The target is the nucleotide-binding protein DVU_1981 from Nitratidesulfovibrio vulgaris: MPSFDVVNKIELQELDNAVNNVKKEIETRYDFRNTTTEIDLHKGDLRITVVAADEMKMRALEEMLHAHCVRRKIDPRCLEFKEIEATSRGAVKREVQVKEGIAKDVAQKIVKAIKDSKLKVQGAIQDQQVRVTGKKIDDLQDVIALLREGDFGIPLQFVNMKN

The starting design is a 65-residue minibinder: MKELEKEFFKALMSELFKIKKEIAEKLPEKDRERFRLFFADVPYPFLNALMDRFAKFLKELEKEQ

Predicted complex (target, then binder):
Amino acid sequence: MPSFDVVNKIELQELDNAVNNVKKEIETRYDFRNTTTEIDLHKGDLRITVVAADEMKMRALEEMLHAHCVRRKIDPRCLEFKEIEATSRGAVKREVQVKEGIAKDVAQKIVKAIKDSKLKVQGAIQDQQVRVTGKKIDDLQDVIALLREGDFGIPLQFVNMKN
Amino acid sequence: MKELEKEFFKALMSELFKIKKEIAEKLPEKDRERFRLFFADVPYPFLNALMDRFAKFLKELEKEQ
């Protein structure tokens, strides 16, 4: 039966570019001169590790990351900052989980929009995505057009089209 | 003199963040994100240049002492 998936994937190259822009900024900023600072993207885990000399500098790094993400059209709400941890050397460390996927409440709105369209298709929530199935590929393409015109508060991609 | 240099920068940053907050509260909510983005990087090259000039000034004072 024809189907496709509605997903929300982070553009990893753009995220990497944002992190690299933060790295470039800290090289020139007066308040970061002669201090140990680390910001590393672990693409496999969608995780950013930040090490700063103190909490004030950590907050500054967070603002830099926010700004560079926004400029690259990455929604900063995808960044979940974990608790600040002291290091054995007196610095502070923070892990940032990069969140992908479609939250349950947003997925329910997508399914409702599909149902309200009266198209001959079914939407099913599967983990952090929505699978759309139907008998006709034309109906699936109509759903894609509908969802592209909708506003669900997150970017959507349409993948895994099967006959 | 290094301590005075650091104290100067710390005082500048403290006042700058106060001004950032005051201006943001006076802006319509729709404009606040654009202001946050402006503030995130536009002032810092100027602050860096100011601090380099202040450090040079302090070294000149030390020579005259």

The site is largely helical. At the outset, binder Glu5, Phe9, Asn48 and Met51 gather around the target's Tyr30, while binder Glu33, Arg36, Leu37 and Asp41 meet a partly charged, partly nonpolar target stretch from Glu63 to Arg71. All structures and outcomes here are computed predictions, untested by experiment. Each design mutates the best one so far, called the incumbent.

What does p.Met51Leu do in the binder's second helix? It brings a predicted loss. Met51 rests against target Tyr30, and with leucine the binder cannot be placed reliably. The shorter, branched side chain may fit the ring less well than flexible methionine.

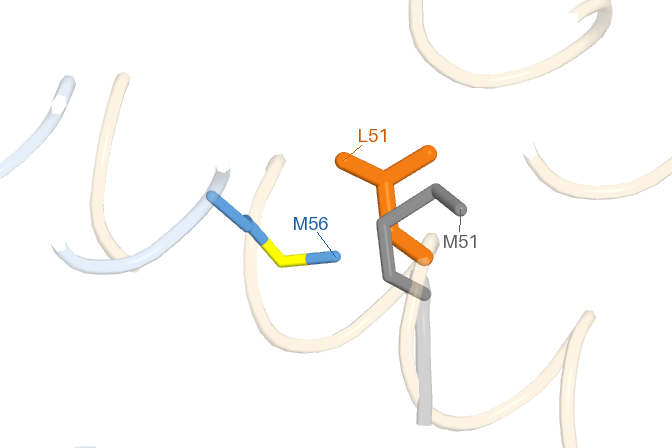
The p.Met51Leu site near target Met56, with the old binder overlaid on the new pose, the old side chain gray, the new orange and the target blue. Only one of the repeated predictions is pictured each time, with dashes for its possible hydrogen bonds; some don't hold up in repeat predictions, and the text doesn't count them.

How do p.Glu33His, p.Leu37Phe, p.Tyr44Glu and p.Met51Leu fare together? The modelled interface deteriorates. In the incumbent, Glu33 hydrogen-bonds to target His66, Leu37 covers target Ala67 and Val70, and Tyr44 lies against target Arg29. No dependable pose emerges, and since p.Met51Leu is unfavorable alone, the other mutations cannot be judged.

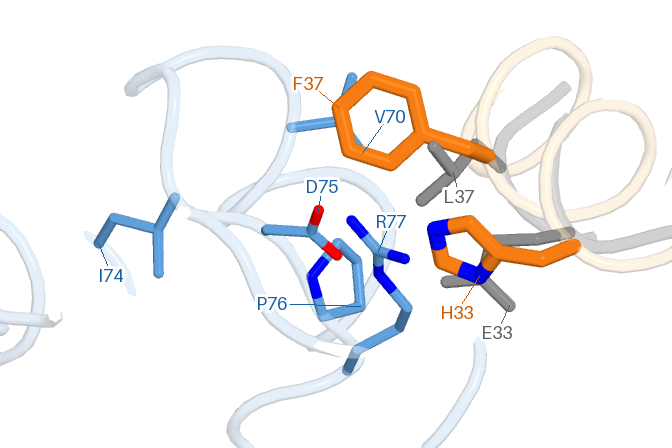
Old binder overlaid on the new pose at p.Leu37Phe and p.Glu33His, with target Val70, Ile74 and Arg77.

What follows from p.Phe9Met and p.Asn48Asp, one in each helix? The result is a predicted gain, and this design becomes the incumbent. Met9 keeps phenylalanine's contacts with target Tyr30 and Asp31. Asp48 retains a hydrogen bond to the target backbone at Tyr30 and now packs against that residue, but drops the bond to Thr28. Binder Met13 and Phe17 reach target Met56, and Phe17 also meets Arg59. Broader engagement of the first helix may explain the gain, though neither mutation can claim it alone.

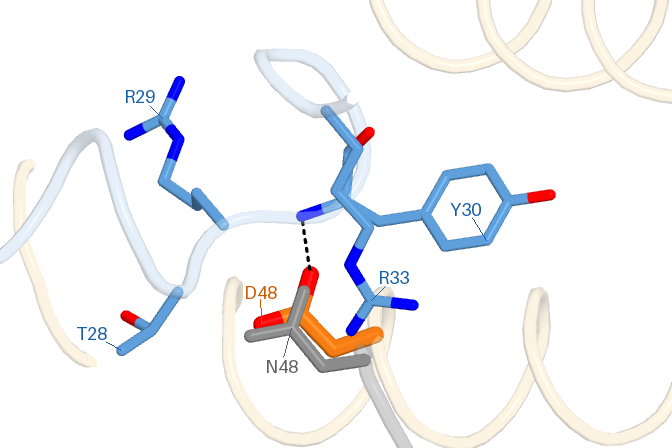
The p.Asn48Asp site with target Thr28, Arg29, Tyr30 and Arg33.

What about p.Ser14Glu, p.Ala40His, p.Tyr44Leu and p.Asp52Lys? This set is computed to be highly favorable and is carried forward. Where Ala40 hardly reaches the target, His40 hydrogen-bonds to its Glu25 and nestles against Met64 and Ala67. Glu14 extends to target Met56, Leu44 trades target Arg29 for Glu63, and Lys52 leans on target Tyr30 in place of a salt bridge to Arg33. Filling empty space with a polar ring plausibly helps, but histidine's share is not isolated.

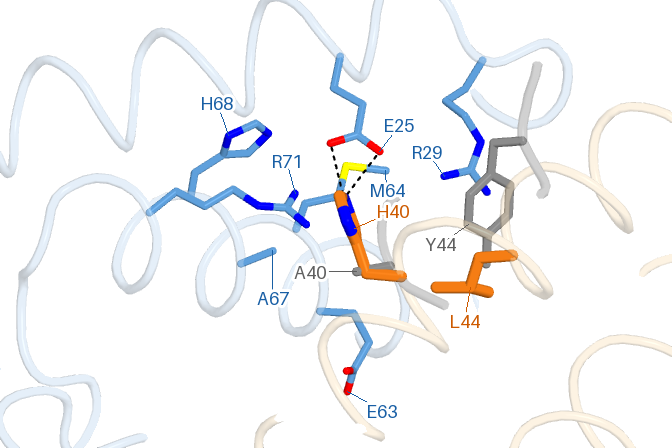
The p.Ala40His and p.Tyr44Leu sites with target Glu25, Arg29, Glu63, Met64 and Ala67.

Where do p.Lys10Leu, p.Lys20Ile, p.Arg36Leu and p.Leu44Lys lead? They produce a large predicted loss, leaving the binder's placement uncertain. Lys10 has no steady partner, but Lys20 and Arg36 both form salt bridges with target Glu63, which Leu44 also touches. Hydrocarbon side chains at 20 and 36 cannot pair with that acid, a likely cost.

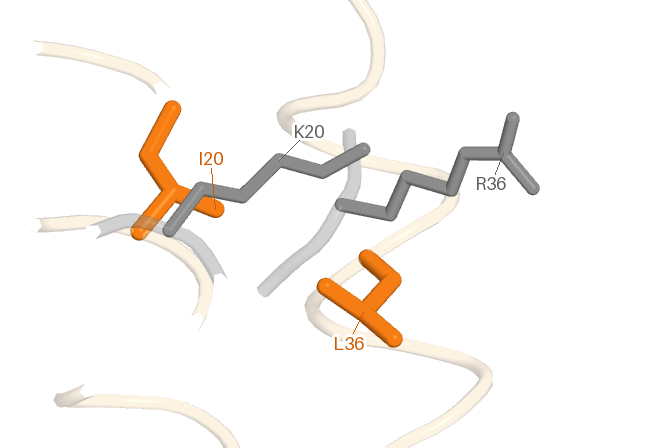
The p.Arg36Leu and p.Lys20Ile sites, with the old binder superimposed on the new pose.

How does p.Met51Trp compare with the incumbent? It is predicted to be damaging. The indole keeps contact with target Tyr30 and adds Asp31, but binder Glu5 loses its hydrogen bond to Tyr30 and Met9 leaves Asp31. The bulky ring may gain its contact at its neighbors' expense.

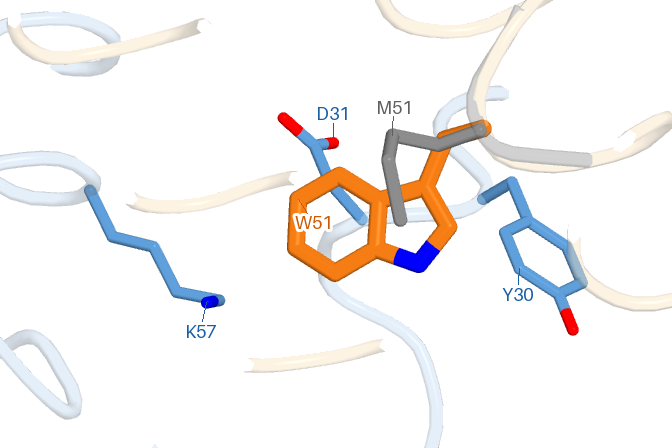
The p.Met51Trp site with target Tyr30, Asp31 and Lys57.

What happens with p.Phe17Met, p.Leu44Tyr, p.Asp48Asn and p.Lys52Phe? The modelled interface deteriorates sharply. Asn48 bonds to the target backbone at Thr28 instead of Asp31, and Phe52 adds contact with target Arg33. However, Met17 and Phe39 no longer pack against target Glu63, and Tyr44 only grazes it. Thinner packing around that glutamate may outweigh the additions.

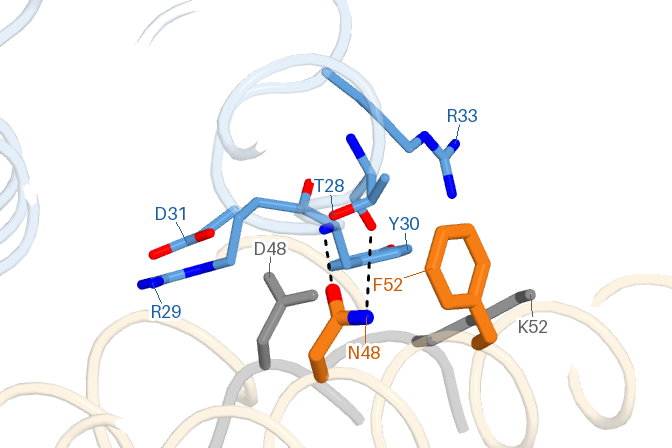
The p.Asp48Asn and p.Lys52Phe sites with target Thr28, Tyr30, Asp31 and Arg33.

What is the effect of p.Met9Ser, p.Phe39Trp, p.His40Phe and p.Lys52Glu? The design is computed to be strongly unfavorable and has no trustworthy pose. Phenylalanine cannot reproduce the hydrogen bond from His40 to target Glu25. The other mutations alter side chains lying against target Asp31, Glu63 and Tyr30, so the cause may be shared.

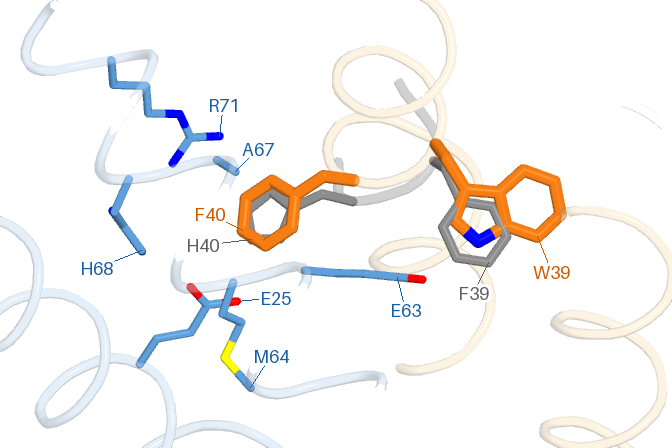
The p.His40Phe and p.Phe39Trp sites with target Glu25, Glu63, Met64 and Ala67.

And p.Met13Tyr, p.Glu14Trp, p.Glu33Ser and p.Leu44Gln? A large loss is predicted. Tyr13 shifts from target Met56 to Asp31, while Trp14 stays on Met56. Ser33 keeps the hydrogen bond to target His66 without the packing, and Gln44 moves from target Glu63 to Arg29. Binder Phe17 and Arg36 also lose packing against Glu63, again suggesting that its surroundings matter.

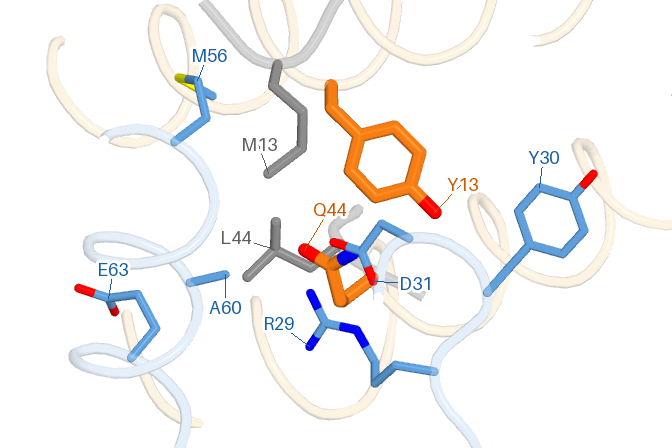
The p.Met13Tyr and p.Leu44Gln sites with target Arg29, Asp31, Met56 and Glu63.

How does the second helix take p.Arg36Phe and p.His40Tyr? The pair is predicted to be severely damaging, and the binding geometry is unresolved. Phenylalanine can supply neither arginine's salt bridge to target Glu63 nor its hydrogen bond to His66. Tyrosine may also be too long to meet target Glu25 as histidine does.

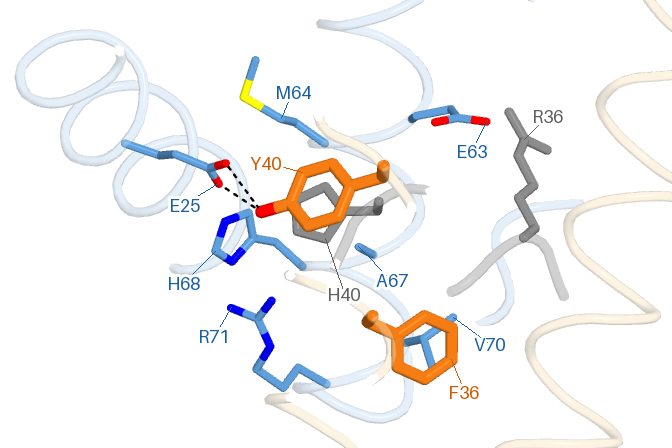
The p.His40Tyr and p.Arg36Phe sites with target Glu25, Glu63, Ala67 and Val70.

What do p.Lys2Asp and p.Glu14Tyr do in the first helix? They give a steep predicted loss, with no reliable placement. Lys2 has no lasting target contact, and Glu14 lies against target Met56. These contacts do not explain so large an effect.

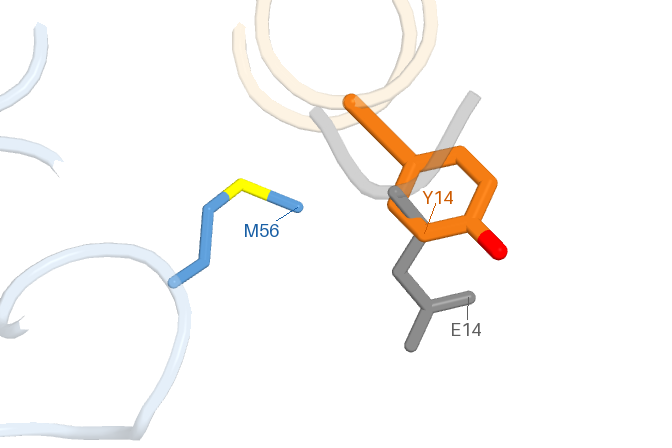
The p.Glu14Tyr site beside target Met56.

What comes of p.Phe17Tyr with p.Ala55Trp? The modelled interface deteriorates greatly. Tyr17 hydrogen-bonds to target Arg29 and touches Ala60, but abandons Arg59 and Glu63. Trp55 only brushes target Tyr30, where little alanine sits snugly. Binder Arg36 and Phe39 lose packing against Glu63 too, so the new hydrogen bond seems poor compensation.

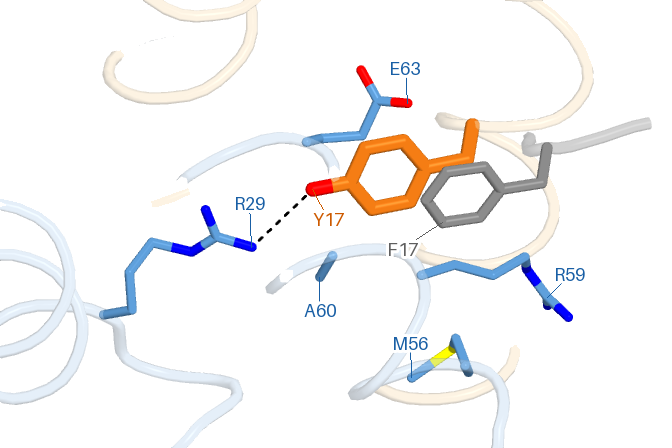
The p.Phe17Tyr site with target Arg29, Arg59, Ala60 and Glu63.

How does p.Glu5Tyr fare, early in the first helix? It is predicted to be advantageous and joins the incumbent. Glu5 hydrogen-bonds to target Tyr30, whereas Tyr5 packs against that residue and hydrogen-bonds to target Asp31. A ring bearing a hydroxyl probably suits this aromatic and acidic pair better than another negative charge. Binder Glu33 and Pro45 also gain contacts with target Val70 and Arg29, respectively.

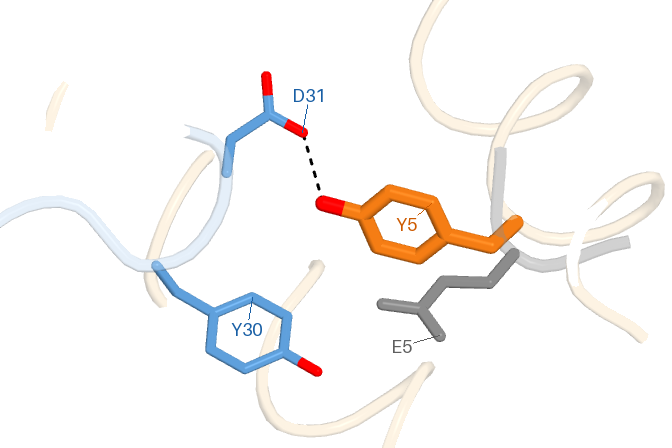
The p.Glu5Tyr site with target Tyr30 and Asp31.

What results from p.Met9Ala and p.Leu44Gln? They are computed to be very unfavorable, and the pose becomes doubtful. Alanine probably lacks methionine's reach toward target Asp31, while glutamine puts a polar amide where leucine meets target Glu63. Either or both could be responsible.

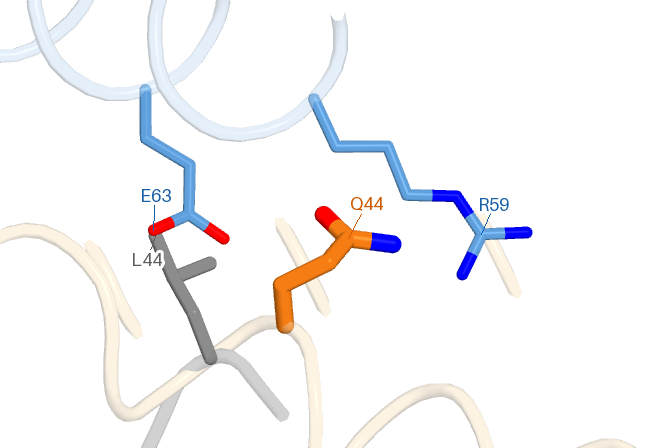
Old binder overlaid on the new pose at p.Leu44Gln, with target Arg59 and Glu63.

How do p.Lys10Val, p.Lys20Ala, p.Glu33Trp and p.His40Leu perform? The outcome is a large predicted loss, without a credible pose. Lys10 scarcely reaches the target, but the other mutations remove the salt bridge to its Glu63 and replace the hydrogen-bond partners of its His66 and Glu25. Hydrophobic surface seems a poor substitute for these polar pairings.

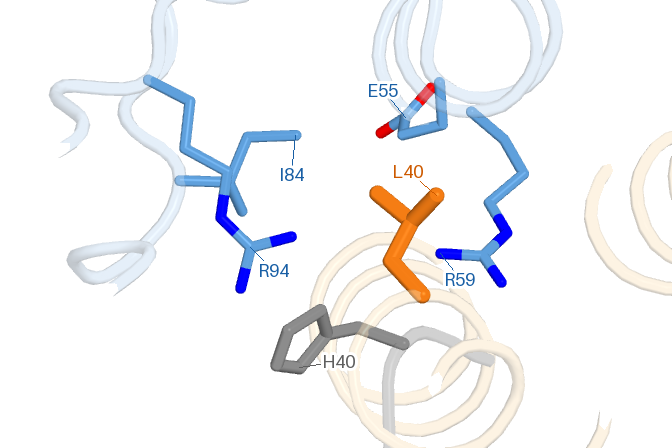
Old binder overlaid on the new pose at p.His40Leu, with target Glu55, Arg59, Ile84 and Arg94.

The best design overall carries p.Glu5Tyr, p.Phe9Met, p.Ser14Glu, p.Ala40His, p.Tyr44Leu, p.Asn48Asp and p.Asp52Lys. It shows a large predicted gain over the start and a confidently modelled interface: MKELYKEFMKALMEELFKIKKEIAEKLPEKDRERFRLFFHDVPLPFLDALMKRFAKFLKELEKEQ

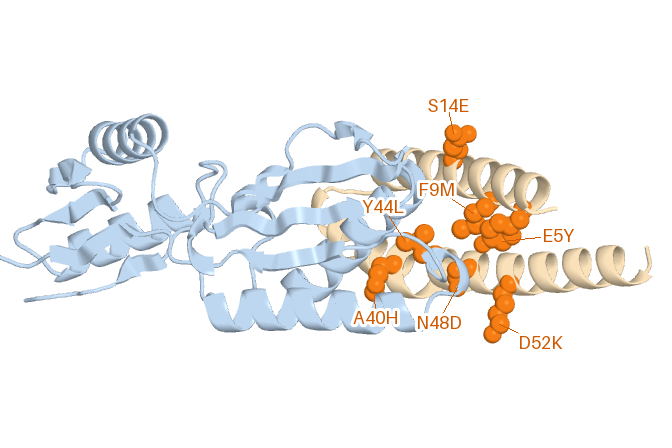
The final complex, with the target pale blue, the binder pale orange and side chains that differ from the start as orange spheres.

Against this target, the predictions favor two helices that combine close packing with matched polar groups. Around target Tyr30 and Asp31, they favor tyrosine at binder position 5, the only gain traced to a single mutation, along with flexible methionines at 9 and 51 and a backbone-bonding aspartate at 48. Target Glu63 is best served by positive charges at binder positions 20 and 36, with nonpolar Phe17, Phe39 and Leu44 around it. Binder His40 offers a compact polar ring to target Glu25, while acidic Glu33 and Asp41 pair with target His66 and Arg71. Binder Met13 and Glu14 cover target Met56, and Leu37 covers Ala67 and Val70.

The predictions disfavor leucine or tryptophan at 51. On the less direct evidence of combined mutations, they also disfavor hydrophobic replacements at 20, 33, 36 and 40, polar replacements for Leu44, and new contacts that come at the cost of packing around target Glu63.